# Side-chain substitutions in a minibinder against ACP phosphodiesterase

The surface covered by the binder on ACP phosphodiesterase from Flavobacteriales was mostly helical, with a hydrophobic patch bordered by aspartates on one side and basic residues on the other. The binder, a 69-residue miniprotein, met it chiefly through the second of its three helices. All structures, and the effects of every sequence change, were computed rather than measured.

Target sequence: MNFLAHIYLSGKNKDIILGNFMGDHIKGKAYKNFSLSIQKGILLHRAIDSYTDTHSIVKRSKKRLCKRYGHFSGVIIDIFYDHFLAKNWNLYSEIPLLDFTLEFYTLIKMHFDKLPEKTQSLAHYMMRDNWLYSYRNIEDIATVLKNMNKRTGNISNMHLAIDELKNNYTDLEKDFFEFFENLRTFCEEKLQELNGQNLSKKHNR

Starting binder: DLQEELRRVLKKLAKLFGVDDDDDDDDDDDDEEGRRTFHRILRTPLWQAAASDSENGEEDFIKSLREFL

Predicted starting complex, target first:
């Protein structure tokens, strides 16, 4: 799963959202330097990625792709699943997608200086181009894949993946619906587990 | 040649994380943690590189990957 799914699955707690958003940029045990709620967000981020990357449905979706994408197939499926989440947003939230994205950007702007430097750079481009909202459009997905392919010196072939999306659209969307129901349940249980744990003594009164 | 350099860096990373050079999409559990790590290493640098206005976008992507070696 990619940015839109991670933010959605974090729920309403602002610190859990922030922790999840910065999660790829916090290595190893460095998460222990943050507040308890941010730590929960970082750990949720890692749990979502681990669950997604090992799930049989996600492996089935990857097998629908041509083998030419190699190591990039996982990134391609992450992009496709965020497309399906954005396209079908009304099934998962009463908040319109645009309002949801703007609320998230407000949160990021408020806490920008506290984000890791690499997270700040990513957030700049995400807000400038409104990535989270653009995922709903197949044409914007095609543009992202084309740009990624260019940056790999054309060795990834990621620009061709838009044809894979179109040719397998119904099957990939069905995979997403099945997977995301399982992932939502997993995240609810994981958040309950994290909220019941004492993760850091830095916040003892 | 940037393409050759990128292929070399990807091969080194795949070897480091145990995701074999033949890139078989095998469901064997032995390499699963390495495969997840390699996926995460690629994801964020790709998004940043694709969005960047840099004229050196290919070099910048390769540089980002080398940080994990």
């Amino acid at each position: 799963m990619n940015f839109l799914a991670h933010i959605y699955l974090s729920g309403k707690n602002k610190d859990i959202i922030l922790g999840n958003f910065m999660g790829d940029h916090i290595k190893g045990k460095a998460y222990k330097n943050f507040s308890l709620s941010i730590q929960k967000g970082i750990l949720l981020h890692r749990a979502i990625d681990s669950y997604t990357d090992t799930h049989s449905i996600v492996k089935r979706s990857k097998k629908r792709l041509c083998k030419r994408y190699g190591h990039f197939s996982g990134v391609i499926i992450d992009i496709f699943y965020d497309h399906f989440l954005a396209k079908n947003w009304n099934l998962y939230s009463e908040i319109p997608l645009l309002d949801f994205t703007l609320e998230f950007y407000t949160l990021i702007k408020m806490h920008f200086d506290k984000l890791p430097e690499k997270t700040q750079s990513l957030a700049h481009y995400m807000m400038r181009d409104n990535w989270l909202y653009s995922y709903r459009n197949i044409e914007d997905i095609a543009t992202v894949l084309k740009n990624m392919n260019k940056r790999t010196g054309n060795i990834s072939n990621m620009h061709l993946a838009i044809d894979e999306l179109k040719n397998n659209y119904t099957d990939l969307e069905k995979d997403f619906f099945e997977f995301f129901e399982n992932l939502r349940t997993f995240c609810e249980e994981k958040l309950q587990e994290l909220n019941g744990q004492n993760l850091s003594k830095k916040h003892n009164r | 040649d940037l393409q050759e350099e990128l292929r070399r860096v990807l091969k080194k990373l795949a070897k480091l994380f145990g995701v074999d050079d033949d890139d078989d999409d095998d469901d064997d559990d032995d390499d699963e943690e390495g495969r997840r790590t390699f996926h995460r290493i690629l994801r964020t640098p790709l998004w940043q590189a694709a969005a960047s206005d840099s004229e050196n976008g290919e070099e910048d992507f390769i540089k980002s990957l080398r940080e994990f070696l």

Each variant was built on the best design so far, termed the baseline, and compared with it.

## R43E/L46A

Binder R43 formed salt bridges with target D24, D49 and D78, while L46 rested on F72, V75, M148 and M158. With R43E/L46A, the binder was predicted to bind far less avidly. No reliable pose emerged. Placing a carboxylate among aspartates and shortening a hydrophobic side chain could each explain this.

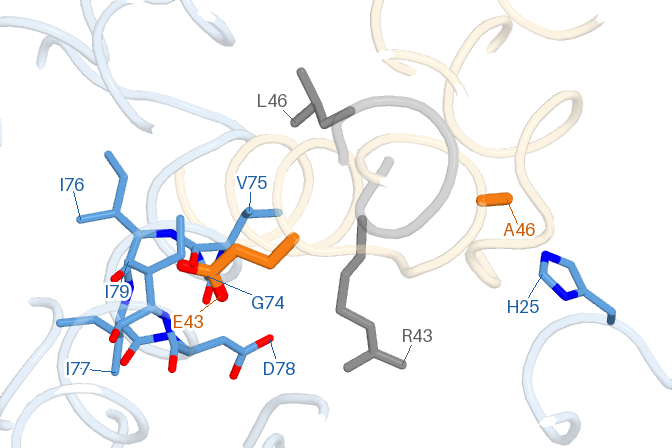
R43E/L46A overlaid on the baseline pose near target V75, D78 and I79, with old side chains gray, new ones orange and target residues blue. Throughout, dashed lines are the polar contacts of just the one model drawn; some don't hold up in repeat predictions, and the text doesn't count them.

## R36K/A49R

Binder R36 lay against target S50, D53 and T54; A49 touched R151 and hydrogen-bonded to it through the backbone. Introducing R36K/A49R sharply decreased predicted affinity. The binder could not be placed with confidence. Repulsion between the new arginine and target R151 was plausible, although R36K may have contributed.

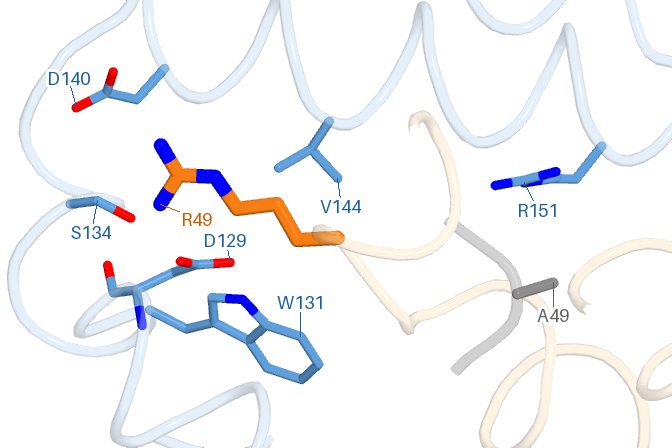
A49R overlaid on the baseline pose near target W131, V144 and R151.

## L10I/D27E

Binder L10 contacted target F72, and D27 only grazed K59. Predicted binding stayed about level for L10I/D27E. I10 still reached F72 and E27 found no lasting partner, suggesting that both sites tolerated conservative change.

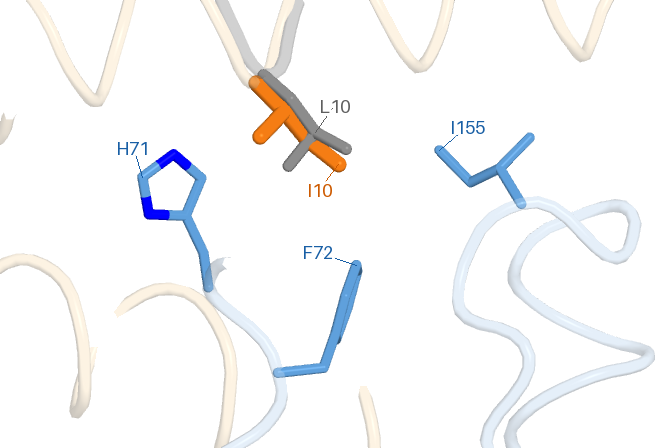
L10I beside target H71, F72 and I155.

## D23Y/L46Y

Binder D23 touched target G70 and hydrogen-bonded to H71, while L46 occupied the patch around F72 and M148. With D23Y/L46Y, the binder was expected to bind much more weakly. Its pose became uncertain. Tyrosine may have been too bulky or polar for the leucine's site, but the change at position 23 could not be excluded.

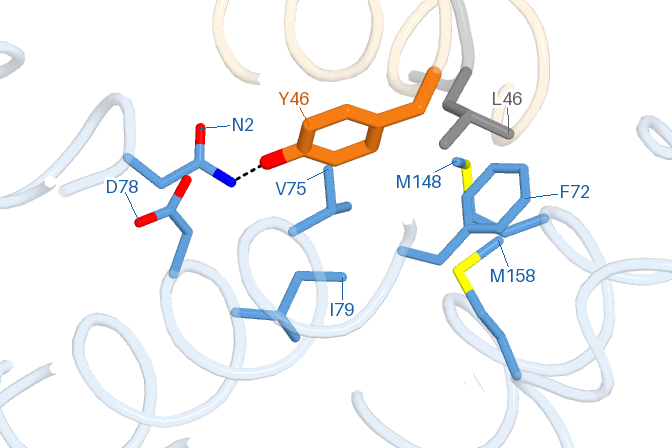
L46Y among target F72, V75, I79 and M148.

## F38H/R40M

Binder F38 leaned on target H71, and R40 on D49. Introducing F38H/R40M greatly reduced computed affinity. The pose shifted, with H38 only brushing D53 and H71 while M40 remained against D49. Weaker ring packing, or the loss of positive charge near the aspartates, may have been responsible.

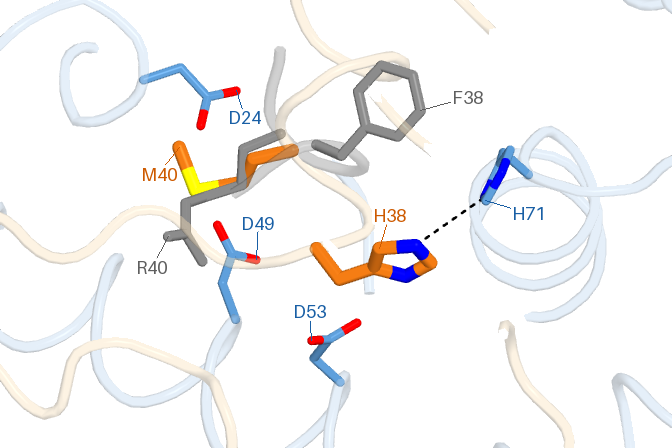
F38H/R40M with target D24, D49, D53 and H71.

## A49L/E58V

Binder A49 and E58 both adjoined target R151, and E58 also touched G153. Predicted binding rose for A49L/E58V, which became the baseline. L49 retained the alanine's contacts, V58 kept only G153, and binder F61 gained F72 and R151. Nonpolar side chains may have suited the aliphatic stem of R151 and the neighbouring loop, though neither substitution was tested alone.

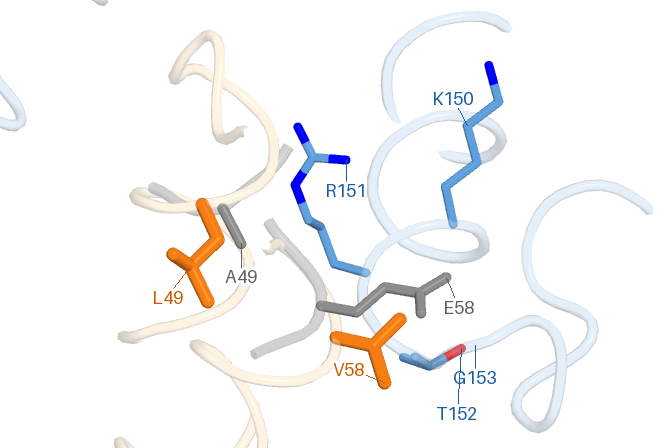
A49L/E58V beside target K150, R151, T152 and G153.

## W47R/A50K

Binder W47 nestled among target N2, F3, I79, W131, Y135, V144 and M148, whereas A50 scarcely reached N147 and R151. With W47R/A50K, the binder was predicted to bind less avidly. R47 formed salt bridges with D24 and D49, and K50 touched V144. The new ion pairs apparently did not compensate for the tryptophan's extensive hydrophobic packing.

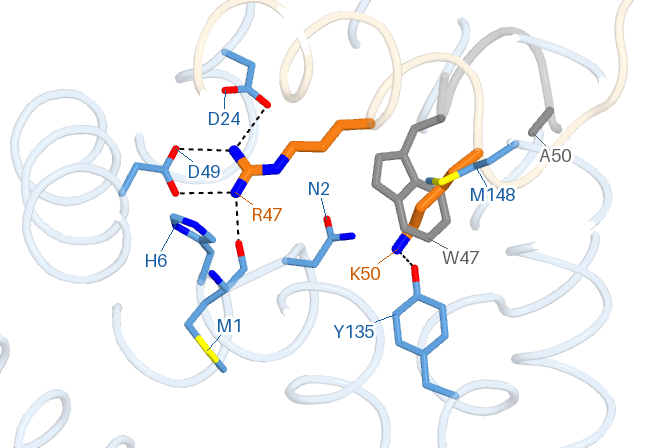
W47R/A50K near target D24, D49, Y135 and M148.

## F38Q/R40M

Binder F38 still contacted target H71, while R40 now lay against D24. Introducing F38Q/R40M lowered predicted affinity substantially. Both new side chains made only glancing contact with those partners. R40M had now featured in two large declines, but always with the loss of F38, so their contributions remained inseparable.

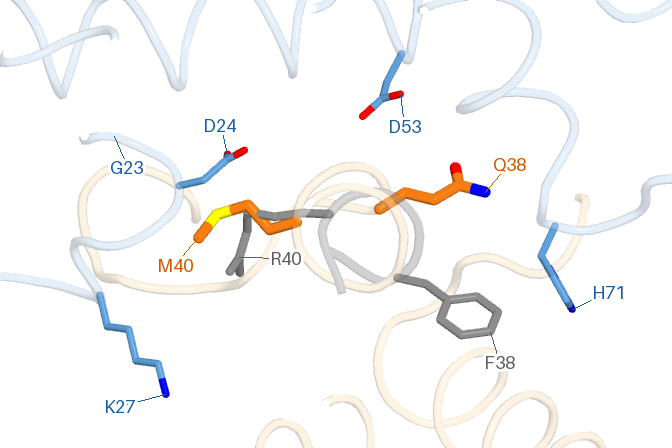
F38Q/R40M with target D24, K27, D53 and H71.

## V19A/D26E

In the binder's long loop, V19 lightly touched target H71, and D26 did likewise with K63. Computed binding fell for V19A/D26E. E26 gained a salt bridge to K63 and A19 remained marginal, while binder R40 lost D24 and R43 lost V75. The contacts at the substituted sites did not explain the decline.

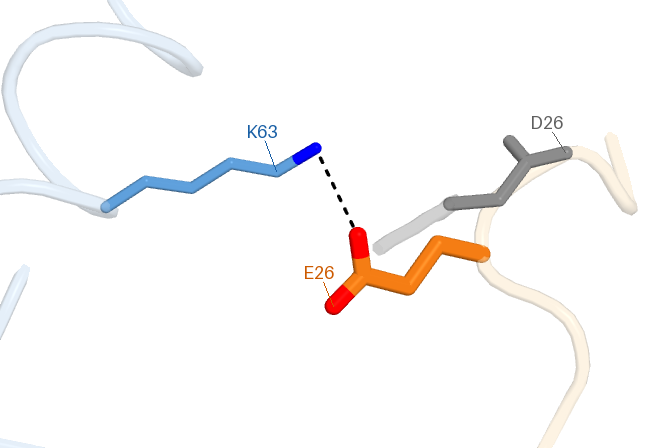
D26E beside target K63.

## D21E/G57P

Binder D21 was only just in contact with target H71, as was G57, in the third helix, with R151. With D21E/G57P, the binder was expected to bind more avidly, and this variant became the baseline. E21 had no consistent partner and P57 remained peripheral. Elsewhere, binder A50 gained W131, and L46 hydrogen-bonded to R151 through the backbone in place of L49 and S52. Proline may have stiffened the start of its helix, but direct contacts offered no explanation.

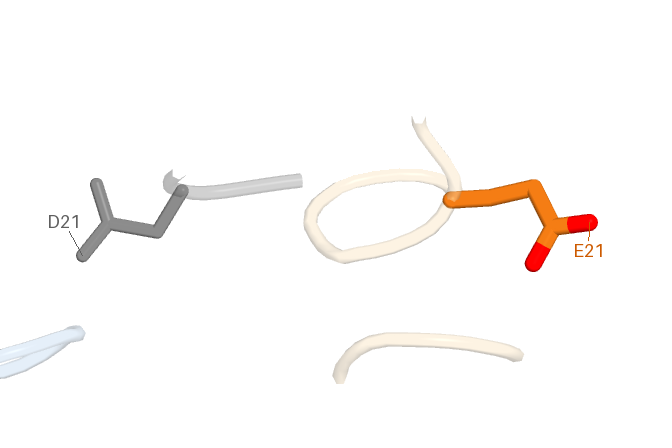
D21E, with the earlier binder overlaid on the new pose and no target residue close enough to draw.

## R7K/Q48R

Binder R7 rested on target I155, while Q48 hydrogen-bonded to H25 and the backbone of K118. Introducing R7K/Q48R decreased predicted affinity. K7 preserved the I155 contact, but R48 lost the hydrogen bonds and brought a positive charge close to K118, making repulsion a likely cause.

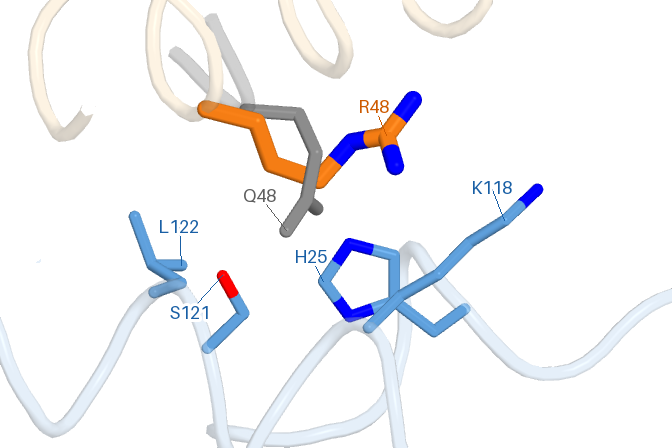
Q48R with target H25, K118, S121 and L122.

## Q48L/F61Y

Besides its hydrogen bonds, binder Q48 lay along target K118; F61 contacted F72 and T152. Predicted binding was essentially unchanged for Q48L/F61Y. L48 still touched K118, and Y61 kept both partners. The glutamine's hydrogen bonds thus seemed dispensable, consistent with charge having been the difficulty in Q48R.

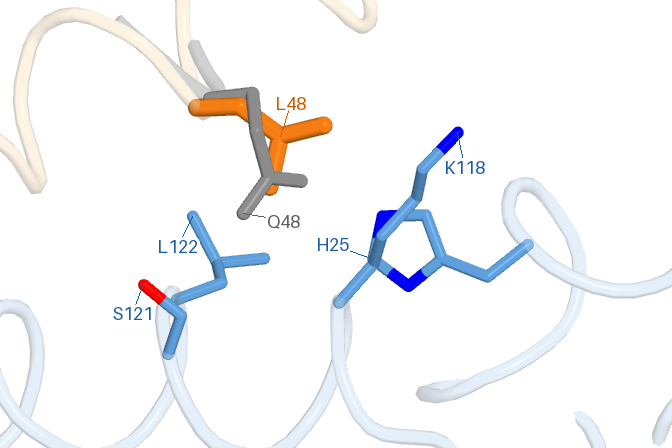
Q48L with target H25, K118, S121 and L122.

## L6E/L46A

Binder L6 sat against target T152 and I155, and L46 against F72, M148 and R151. With L6E/L46A, the binder was modelled as binding far less avidly. No dependable pose was obtained, as in every variant replacing L46. This pointed to a need for leucine's size and shape, although a second substitution was always present, here a charge beside nonpolar I155.

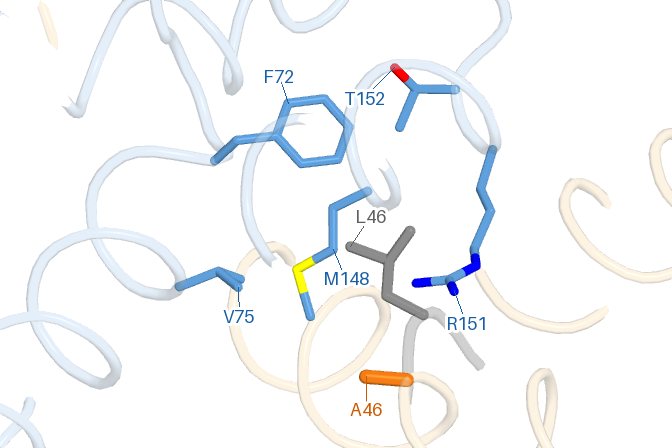
L46A overlaid on the baseline pose near target F72, V75, M148 and R151.

## R35E/V58I

Binder R35 skimmed target D53, and V58 contacted G153. Introducing R35E/V58I reduced computed affinity. E35 hydrogen-bonded to H71 and I58 kept G153, while binder R36 lost S50 and H39 lost its packing against D53. Charge reversal near the acidic region seemed the likelier cause, though it was not isolated.

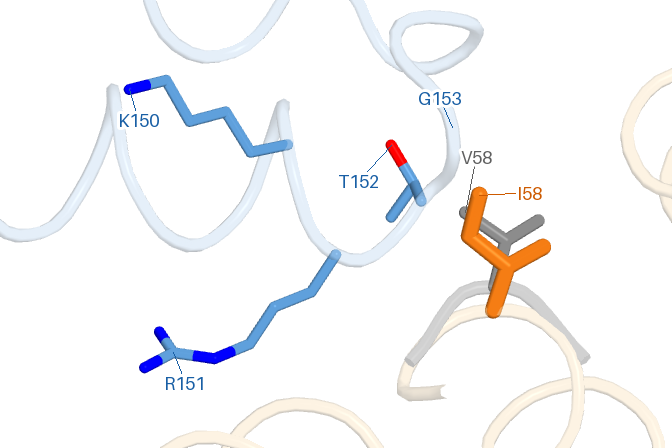
V58I beside target K150, R151, T152 and G153.

## R7M/E32D

Binder R7 touched target I155, and E32 touched T54. Predicted binding held roughly steady for R7M/E32D. Both contacts persisted. Since arginine, lysine and methionine all reached I155, position 7 probably contributed through its aliphatic chain rather than its charge.

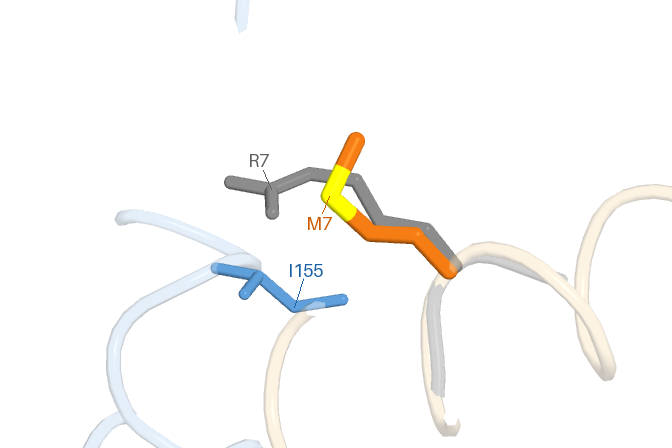
R7M beside target I155.

## The resulting design

The best design carried D21E, A49L, G57P and E58V. It had a confidently modelled interface and was predicted to bind better than the starting binder.

Final binder: DLQEELRRVLKKLAKLFGVDEDDDDDDDDDDEEGRRTFHRILRTPLWQLAASDSENPVEDFIKSLREFL

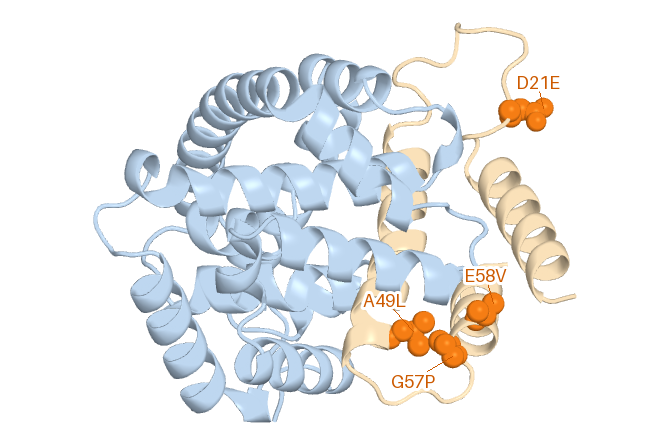
The whole final complex, with the target pale blue, the binder pale orange and side chains differing from the start as orange spheres.

## What the predictions favored

Because substitutions came in pairs, preferences at individual positions remained inferences. The predictions favored a hydrophobic centre on the binder's second helix: leucine at 46 against target F72 and M148, and tryptophan at 47 among F3, I79, W131 and Y135. Beside it, they favored keeping binder R43 and R40 facing target D24 and D49, and F38 against H71. Binder H39, hydrogen-bonded to D53 and D78, was never varied.

Around target R151 to I155, nonpolar binder residues were preferred, namely L6 and the pair L49 and V58. Proline at 57 with glutamate at 21 was also favored, while positions 7, 10, 32 and 61 tolerated modest changes and 48 accepted either neutral side chain tried. The predictions argued against shrinking or enlarging binder L46, placing acids near the target's aspartates, and adding positive charge beside target K118 or R151. New salt bridges did not by themselves improve predicted binding.